# Side-chain substitutions in a minibinder against a DUF1857 family protein

The starting design is a 72-residue helical minibinder, modelled against a DUF1857 family protein from Betaproteobacteria.

Target sequence: MNYEHLVQINDPLNPLLGTLSLGQLWQGLVLRAEQPQRFVLGLEKCTILSRAGNVMERELVYGPSATVRDRVTLRPYESIEYMIDATTEHVGGSLTMSIEAPDEAQLFVRFAYRTSLASGDQADPERTSEFVKSAYRESDIDTIRVIRQMAERGDLDTAPTGPTH

Starting design: SKLTPEELAEPFPGQVKAIKALIAFFRSLRPEIRAALGPKKGEKKFKKVMKKILSAFHGVPDVAAVEAAVNN

The two are predicted to dock like this:
Amino acid sequence: MNYEHLVQINDPLNPLLGTLSLGQLWQGLVLRAEQPQRFVLGLEKCTILSRAGNVMERELVYGPSATVRDRVTLRPYESIEYMIDATTEHVGGSLTMSIEAPDEAQLFVRFAYRTSLASGDQADPERTSEFVKSAYRESDIDTIRVIRQMAERGDLDTAPTGPTH
Amino acid sequence: SKLTPEELAEPFPGQVKAIKALIAFFRSLRPEIRAALGPKKGEKKFKKVMKKILSAFHGVPDVAAVEAAVNN
């Protein structure tokens, strides 16, 4: 299953949306990769097992017997990719969060999900797909809301190490 | 850098909504599969289907809470 959800960050035609700089947005997305317990309900622990340049390997604990390992690839000010390799027990997949800046006044994040959820393995595949996509959308909105709250508190005012737009 | 105690106590409204919807969906799906295959084969098939669907949520909602709520 492939699914994309475009979330508007800045819109000059909608003043009710809070404004985030590219630097604030990037730092918030990096915090989601490095401190996912601040973003993900039910996540108990994240351990960064290794780091090599812009690639990190993580271990995520959701409960006594719910442990996941993933690989996170950072492309500074562009995207973050979370990848889980398929195992005999779990389907693999990925989530990529990509920053899109069509002009100076607009800013978006595209959430792109790819999963090996085969249609033959599910009862009512159309309804299942609708519920999965709805859950993805709600989680994406929560991610951006947490970042906006961090920015409002001044938690994202540390200067980025990369370019400022 | 870390969430404050107030931030940790705040609900994640999108994720909570997603978890509740998934629980309701699985609770509606279980009797349909059991009716089609009988209680023993249907239960085995349902658990397999539920685990497969939950594996599509790569660290996004609390899938352990969903599984626990559905299994009693």

All structures and binding outcomes here are computational predictions, not measurements.

The binder's second helix lies along the target helix carrying F131, A135, E138 and D142. Near its beginning, binder F12 and Q15 reach target F39 and L41. The third helix meets target H90, V91 and T128, and the following loop sets binder F57 against target V132, A135 and Y136.

Each variant in this ranked series is built on, and compared with, the best design so far, called the incumbent.

## Trial 1: P11L

Binder P11 is a loop residue with no consistent target contact. With P11L, the binder ends up binding about as well as before in the prediction. The leucine only grazes target V146, probably burying too little surface to matter. The starting design remains the incumbent.

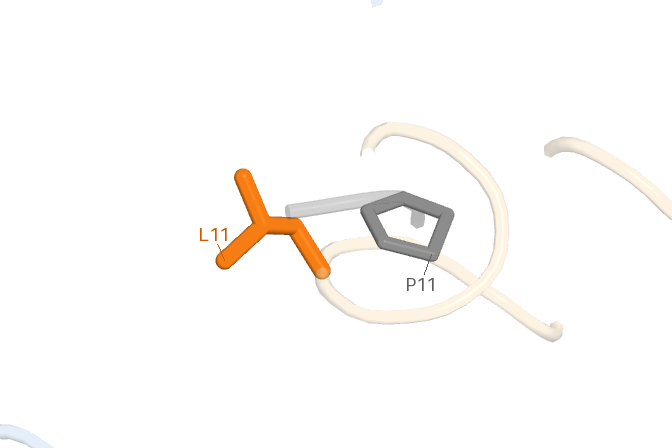
P11L, with no target residue near enough to draw; close-ups show old side chains in gray, new ones in orange and target residues in blue. These views use one predicted model apiece and draw its polar contacts as dashes; the text goes by what most predictions agree on, which may be fewer bonds.

## Trial 2: Q15I and I53V

Binder Q15, in helix 2, hydrogen-bonds to the backbone of target F39 and L41, while I53, in helix 3, rests on target T128. This variant's predicted binding is far weaker than the incumbent's. No reliable bound arrangement emerges. Isoleucine cannot make glutamine's side-chain hydrogen bonds, a plausible cause, though this trial cannot separate the substitutions. Neither is kept.

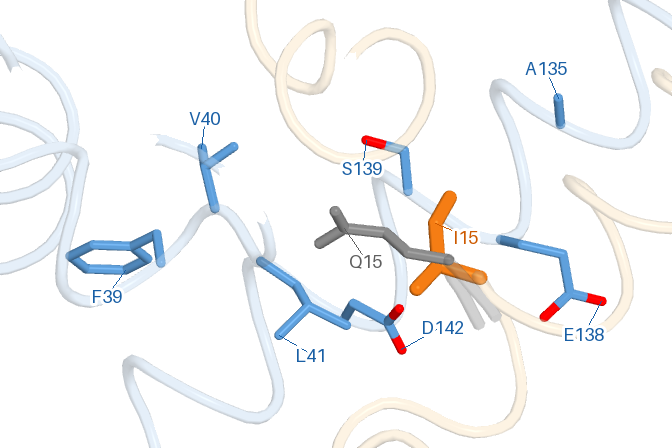
Q15I with target F39, L41, S139 and D142.

## Trial 3: L22G

Binder L22, in helix 2, only brushes target A135. If L22G is introduced, the computed verdict is a large improvement. Glycine lies lightly against target F131, binder I53 and F57 now both pack against that ring, and binder Q15 gains a hydrogen bond to target D142. Glycine usually destabilizes a helix, but removing bulk here may let its neighbours settle closer. L22G is carried forward.

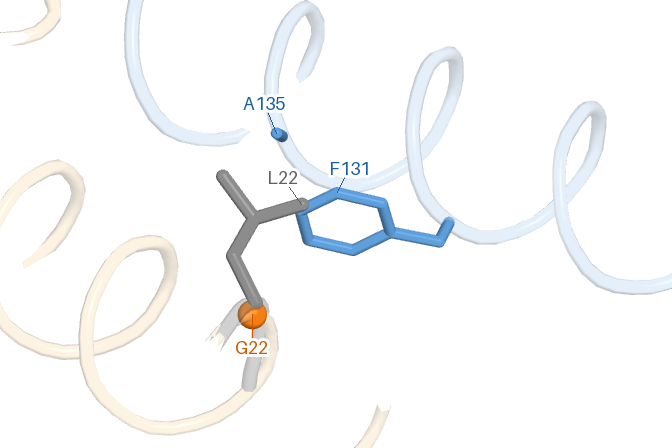
L22G with target F131 and A135.

## Trial 4: L8Q and P61I

Binder L8, in helix 1, has no lasting target contact, and loop residue P61 skims target L41 and Y62. If the binder takes on both substitutions, its engagement is predicted to be enhanced.

Q8 stays out of steady contact, and I61 lightly meets target V40, L41 and Y62. Binder H58 gains packing against target V68, and the backbone of binder V60 bonds to target S139. Binder Q15 trades its new bond to target D142 for packing, while it and I19 lose packing against target L41. Removing proline may let the loop adjust, but neither substitution can be credited alone. Both are kept.

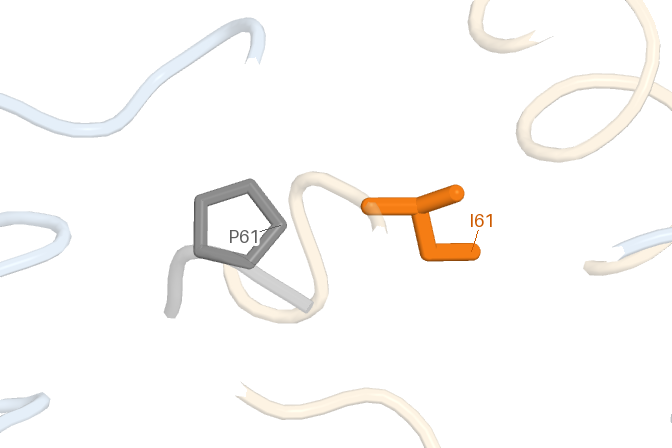
P61I, with the old binder laid onto the new pose and no target residue close enough to draw.

## Trial 5: Q15M and V60H

Binder Q15 holds the target backbone at F39 and L41, and loop residue V60 bonds through its own backbone to target S139. Together, Q15M and V60H leave a far weaker predicted binder, which cannot be placed with confidence. Lost hydrogen bonds, crowding by histidine, or both could be responsible. The incumbent stays.

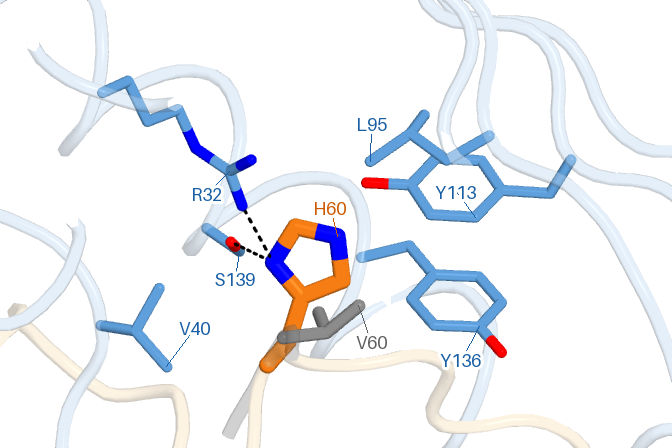
V60H with target V40, Y113, Y136 and S139.

## Trial 6: E32D

Binder E32, in helix 2, forms a salt bridge with target R127 but also sits near the negative target D124. According to the prediction, E32D binds about as well as the incumbent. The shorter aspartate hardly reaches R127, and binder D62 loses its packing against target L41. The salt bridge seems to offer little net benefit. E32 stays.

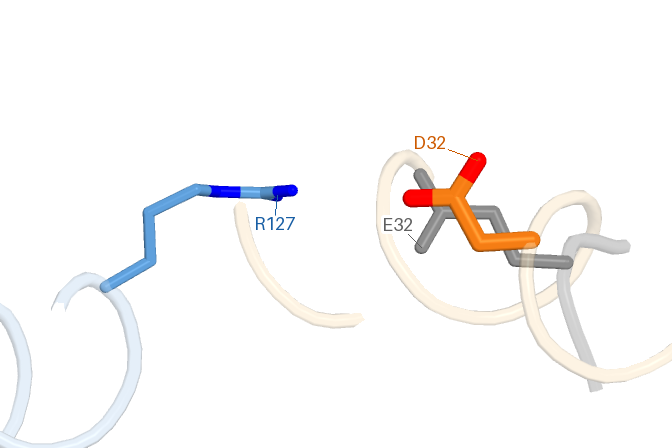
E32D with target R127.

## Trial 7: V16Y and A21T

In binder helix 2, V16 grazes target L41 and A21 grazes target F131. As for this pair, predicted binding ends up about where it was. Tyrosine finds no stable partner and threonine keeps only the light F131 contact, suggesting that both positions are peripheral. Neither substitution is kept.

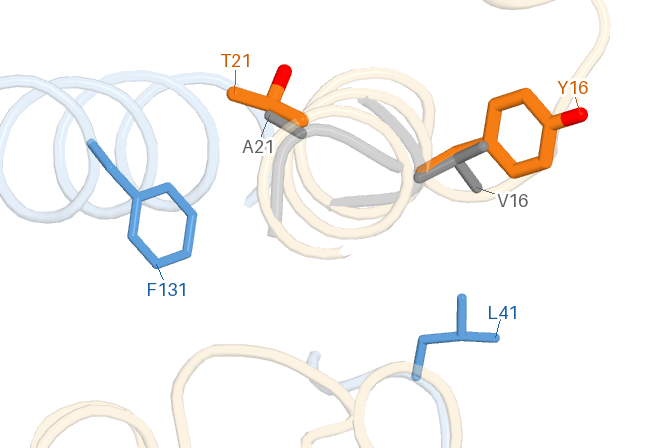
V16Y and A21T with target L41 and F131.

## Trial 8: P13H and G14H

At the start of binder helix 2, P13 leans on target R145 and the G14 backbone bonds to target D142. The double variant's computed binding is far weaker than the incumbent's, and its placement is uncertain. Two bulky rings may not fit where the helix approaches the target so closely, though their separate effects are unknown. Both are dropped.

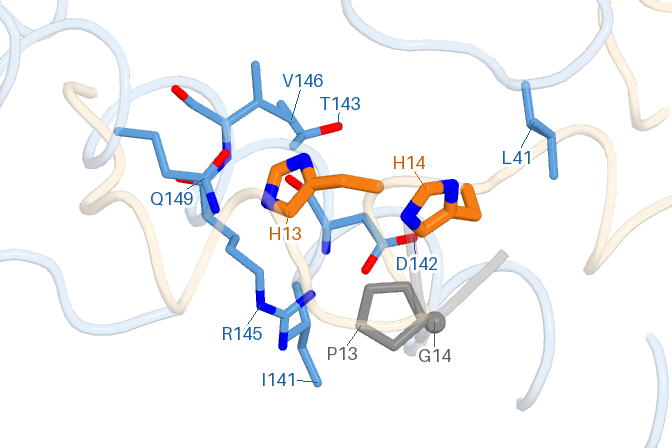
P13H and G14H laid onto the earlier design's pose, with target D142, R145 and V146.

## Trial 9: F57L

Binder F57, in the loop after helix 3, contacts target F131, V132, A135 and Y136. If F57L is introduced, the predicted verdict is improvement. Leucine keeps these partners except A135, which binder V60 picks up while losing its bond to target S139. Binder I53 and H58 gain packing against target F131 and Y62, respectively. A smaller hydrophobic residue probably lets the surrounding segment fit more snugly. F57L joins the incumbent.

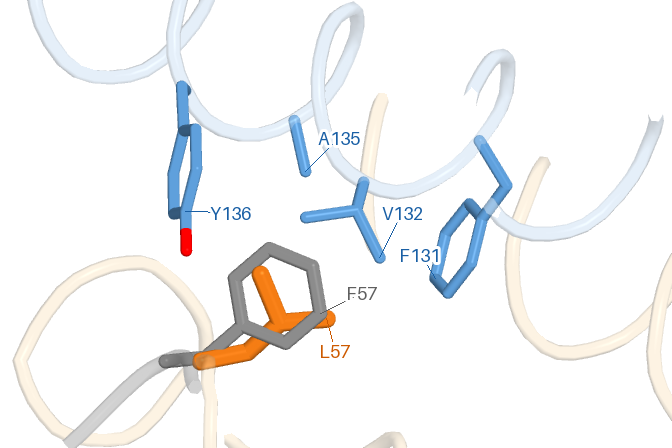
F57L with target F131, V132, A135 and Y136.

## Trial 10: I53R

Binder I53, in helix 3, sits against target T128 and F131. If the binder takes on I53R, its engagement is expected to be severely impaired. Arginine finds no steady contact and the binder shifts, with its K52 and S55 losing interactions with target V91, and its K17 losing packing against target E138. A long, charged side chain likely suits this largely nonpolar spot poorly. I53 stays.

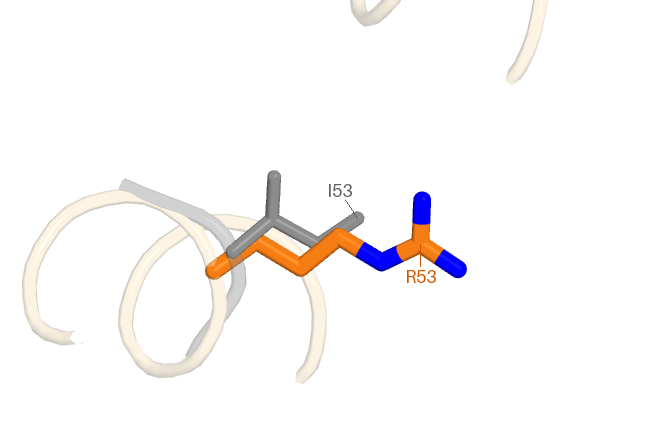
I53R, with the old binder laid onto the new pose and no target residue within drawing range.

## Trial 11: Q15I

Binder Q15 bonds to the main chain of target F39 and L41, and through its own backbone to target D142. Q15I alone leaves a far weaker binder in the prediction, with no dependable pose. It thus does harm without I53V, probably because isoleucine cannot satisfy the target's backbone polar groups. The incumbent stands.

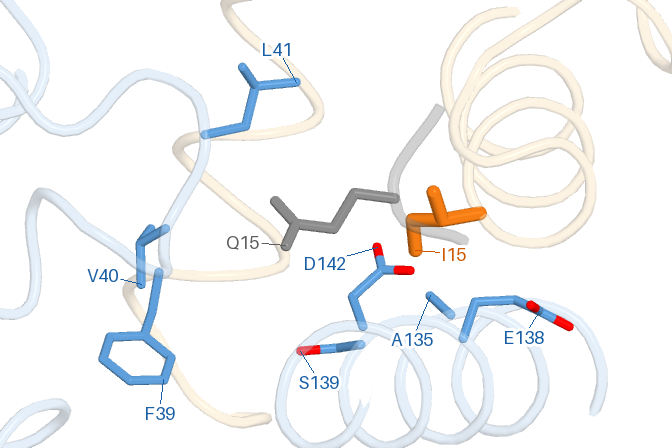
Q15I with target F39, V40, L41 and D142.

## Trial 12: Q15W

Tryptophan now replaces the same binder glutamine facing target F39 and L41. According to the prediction, Q15W binds far worse than the incumbent. No trustworthy pose is available to inspect. Tryptophan can donate a hydrogen bond, but its large, rigid ring presumably cannot reproduce the amide's geometry. Q15 stays.

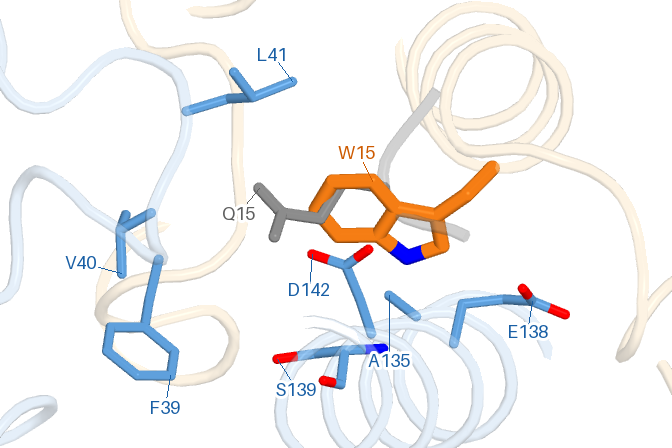
Q15W with target F39, L41, S139 and D142.

## Trial 13: L57R

Binder loop residue L57 nestles against target F131, V132 and Y136. With L57R, modelled binding ends up far worse, and the complex has no well-defined arrangement. Since phenylalanine and leucine both fit here, the likely problem is burying a charge against a hydrophobic patch. L57 is retained.

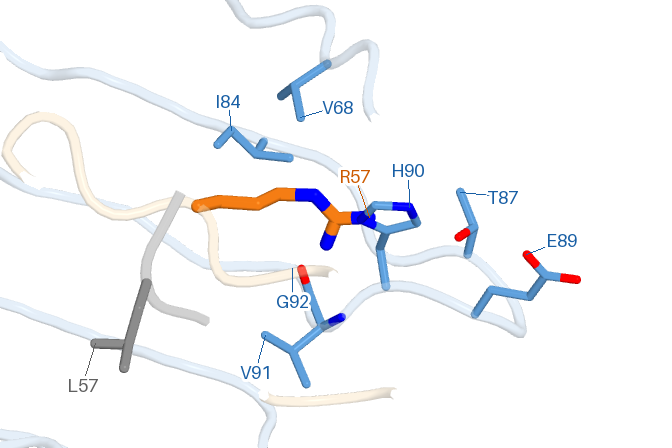
L57R laid onto the earlier design's pose, with target V68, I84, E89 and H90.

## Trial 14: G14S

Binder G14, early in helix 2, offers a backbone hydrogen bond to target D142. The G14S variant's predicted binding is on par with the incumbent's. Serine keeps that bond, adds others to target E138 and D142, and packs against target E138 and I141. A small side chain evidently fits, but the contacts do not explain the lack of gain. G14 stays.

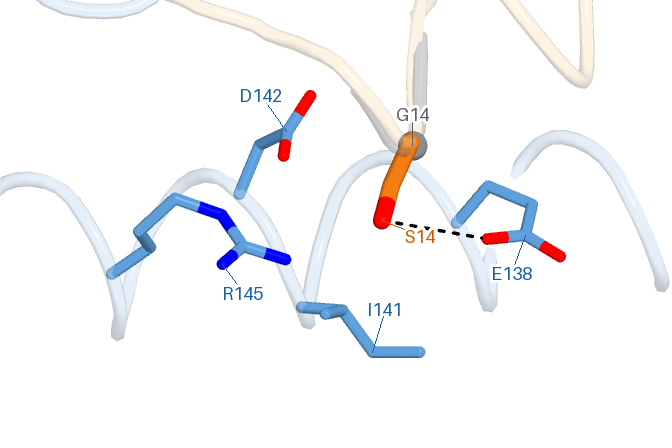
G14S with target E138, I141, D142 and R145.

## Trial 15: K17N

Binder K17, in helix 2, lies against target E138 and forms a salt bridge with it. If K17N is introduced, the computed verdict is essentially no change. Asparagine only brushes E138. The bridge may be worth little because water competes for both charges. The incumbent is unchanged.

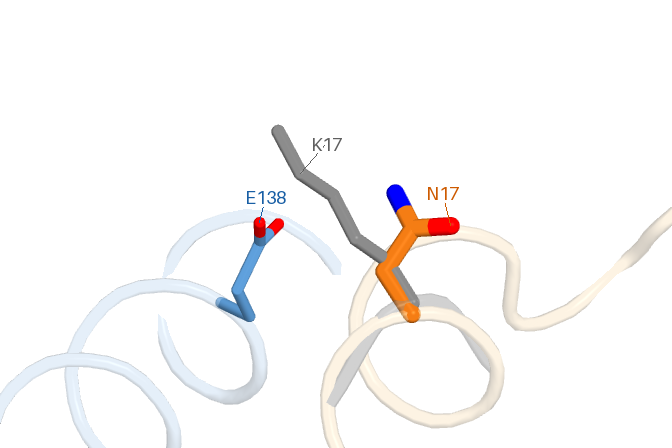
K17N with target E138.

## Trial 16: H58K

Binder loop residue H58 rests on target strand residues Y62 and V68. If the binder takes on H58K, its engagement is predicted to be greatly impaired. Lysine keeps V68 but loses Y62, and binder K52 and V60 lose their packing against target V91 and A135, respectively. Histidine's compact ring may seat the loop in a way that flexible, charged lysine cannot. H58 stays.

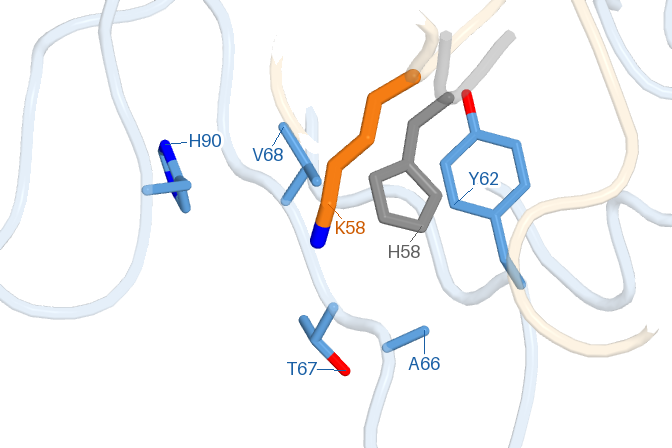
H58K with target Y62, A66, V68 and H90.

## The design carrying L8Q, L22G, F57L and P61I

The best design of the series has a confidently modelled interface and is predicted to bind far better than the start.

Final sequence: SKLTPEEQAEPFPGQVKAIKAGIAFFRSLRPEIRAALGPKKGEKKFKKVMKKILSALHGVIDVAAVEAAVNN

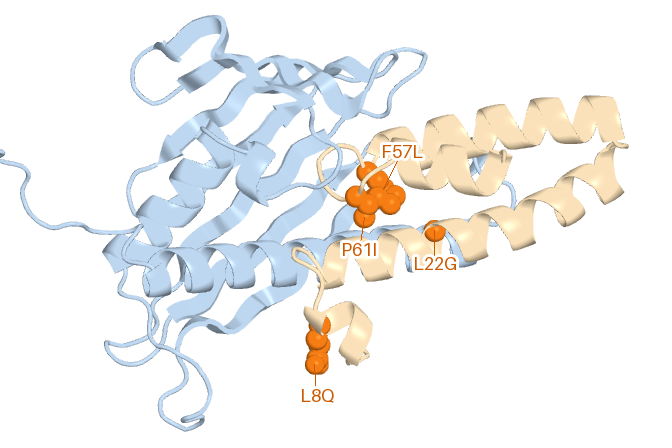
The final complex, with the target in pale blue, the binder in pale orange and side chains that differ from the start as orange spheres.

## What this target wants from a binder

The predictions favor glutamine at binder position 15, hydrogen-bonded to the backbone of target F39 and L41. Isoleucine and tryptophan each fare far worse, as does methionine when paired with V60H.

They also favor hydrophobic cover over target T128, F131, V132 and Y136, supplied by binder F25, F26, I53, L57 and V60. Fit seems to matter more than bulk: glycine beats leucine at binder position 22, and leucine beats phenylalanine at 57. Binder H58 suits target Y62 and V68, while Q8 and I61 on the binder are supported only as a pair.

The salt bridges from binder K17 and E32 look dispensable, and binder positions 11, 16 and 21 tolerate the substitutions tried, as 14 tolerates serine. The predictions argue against replacing Q15, putting histidines at both 13 and 14, and introducing arginine at 53 or 57 or lysine at 58.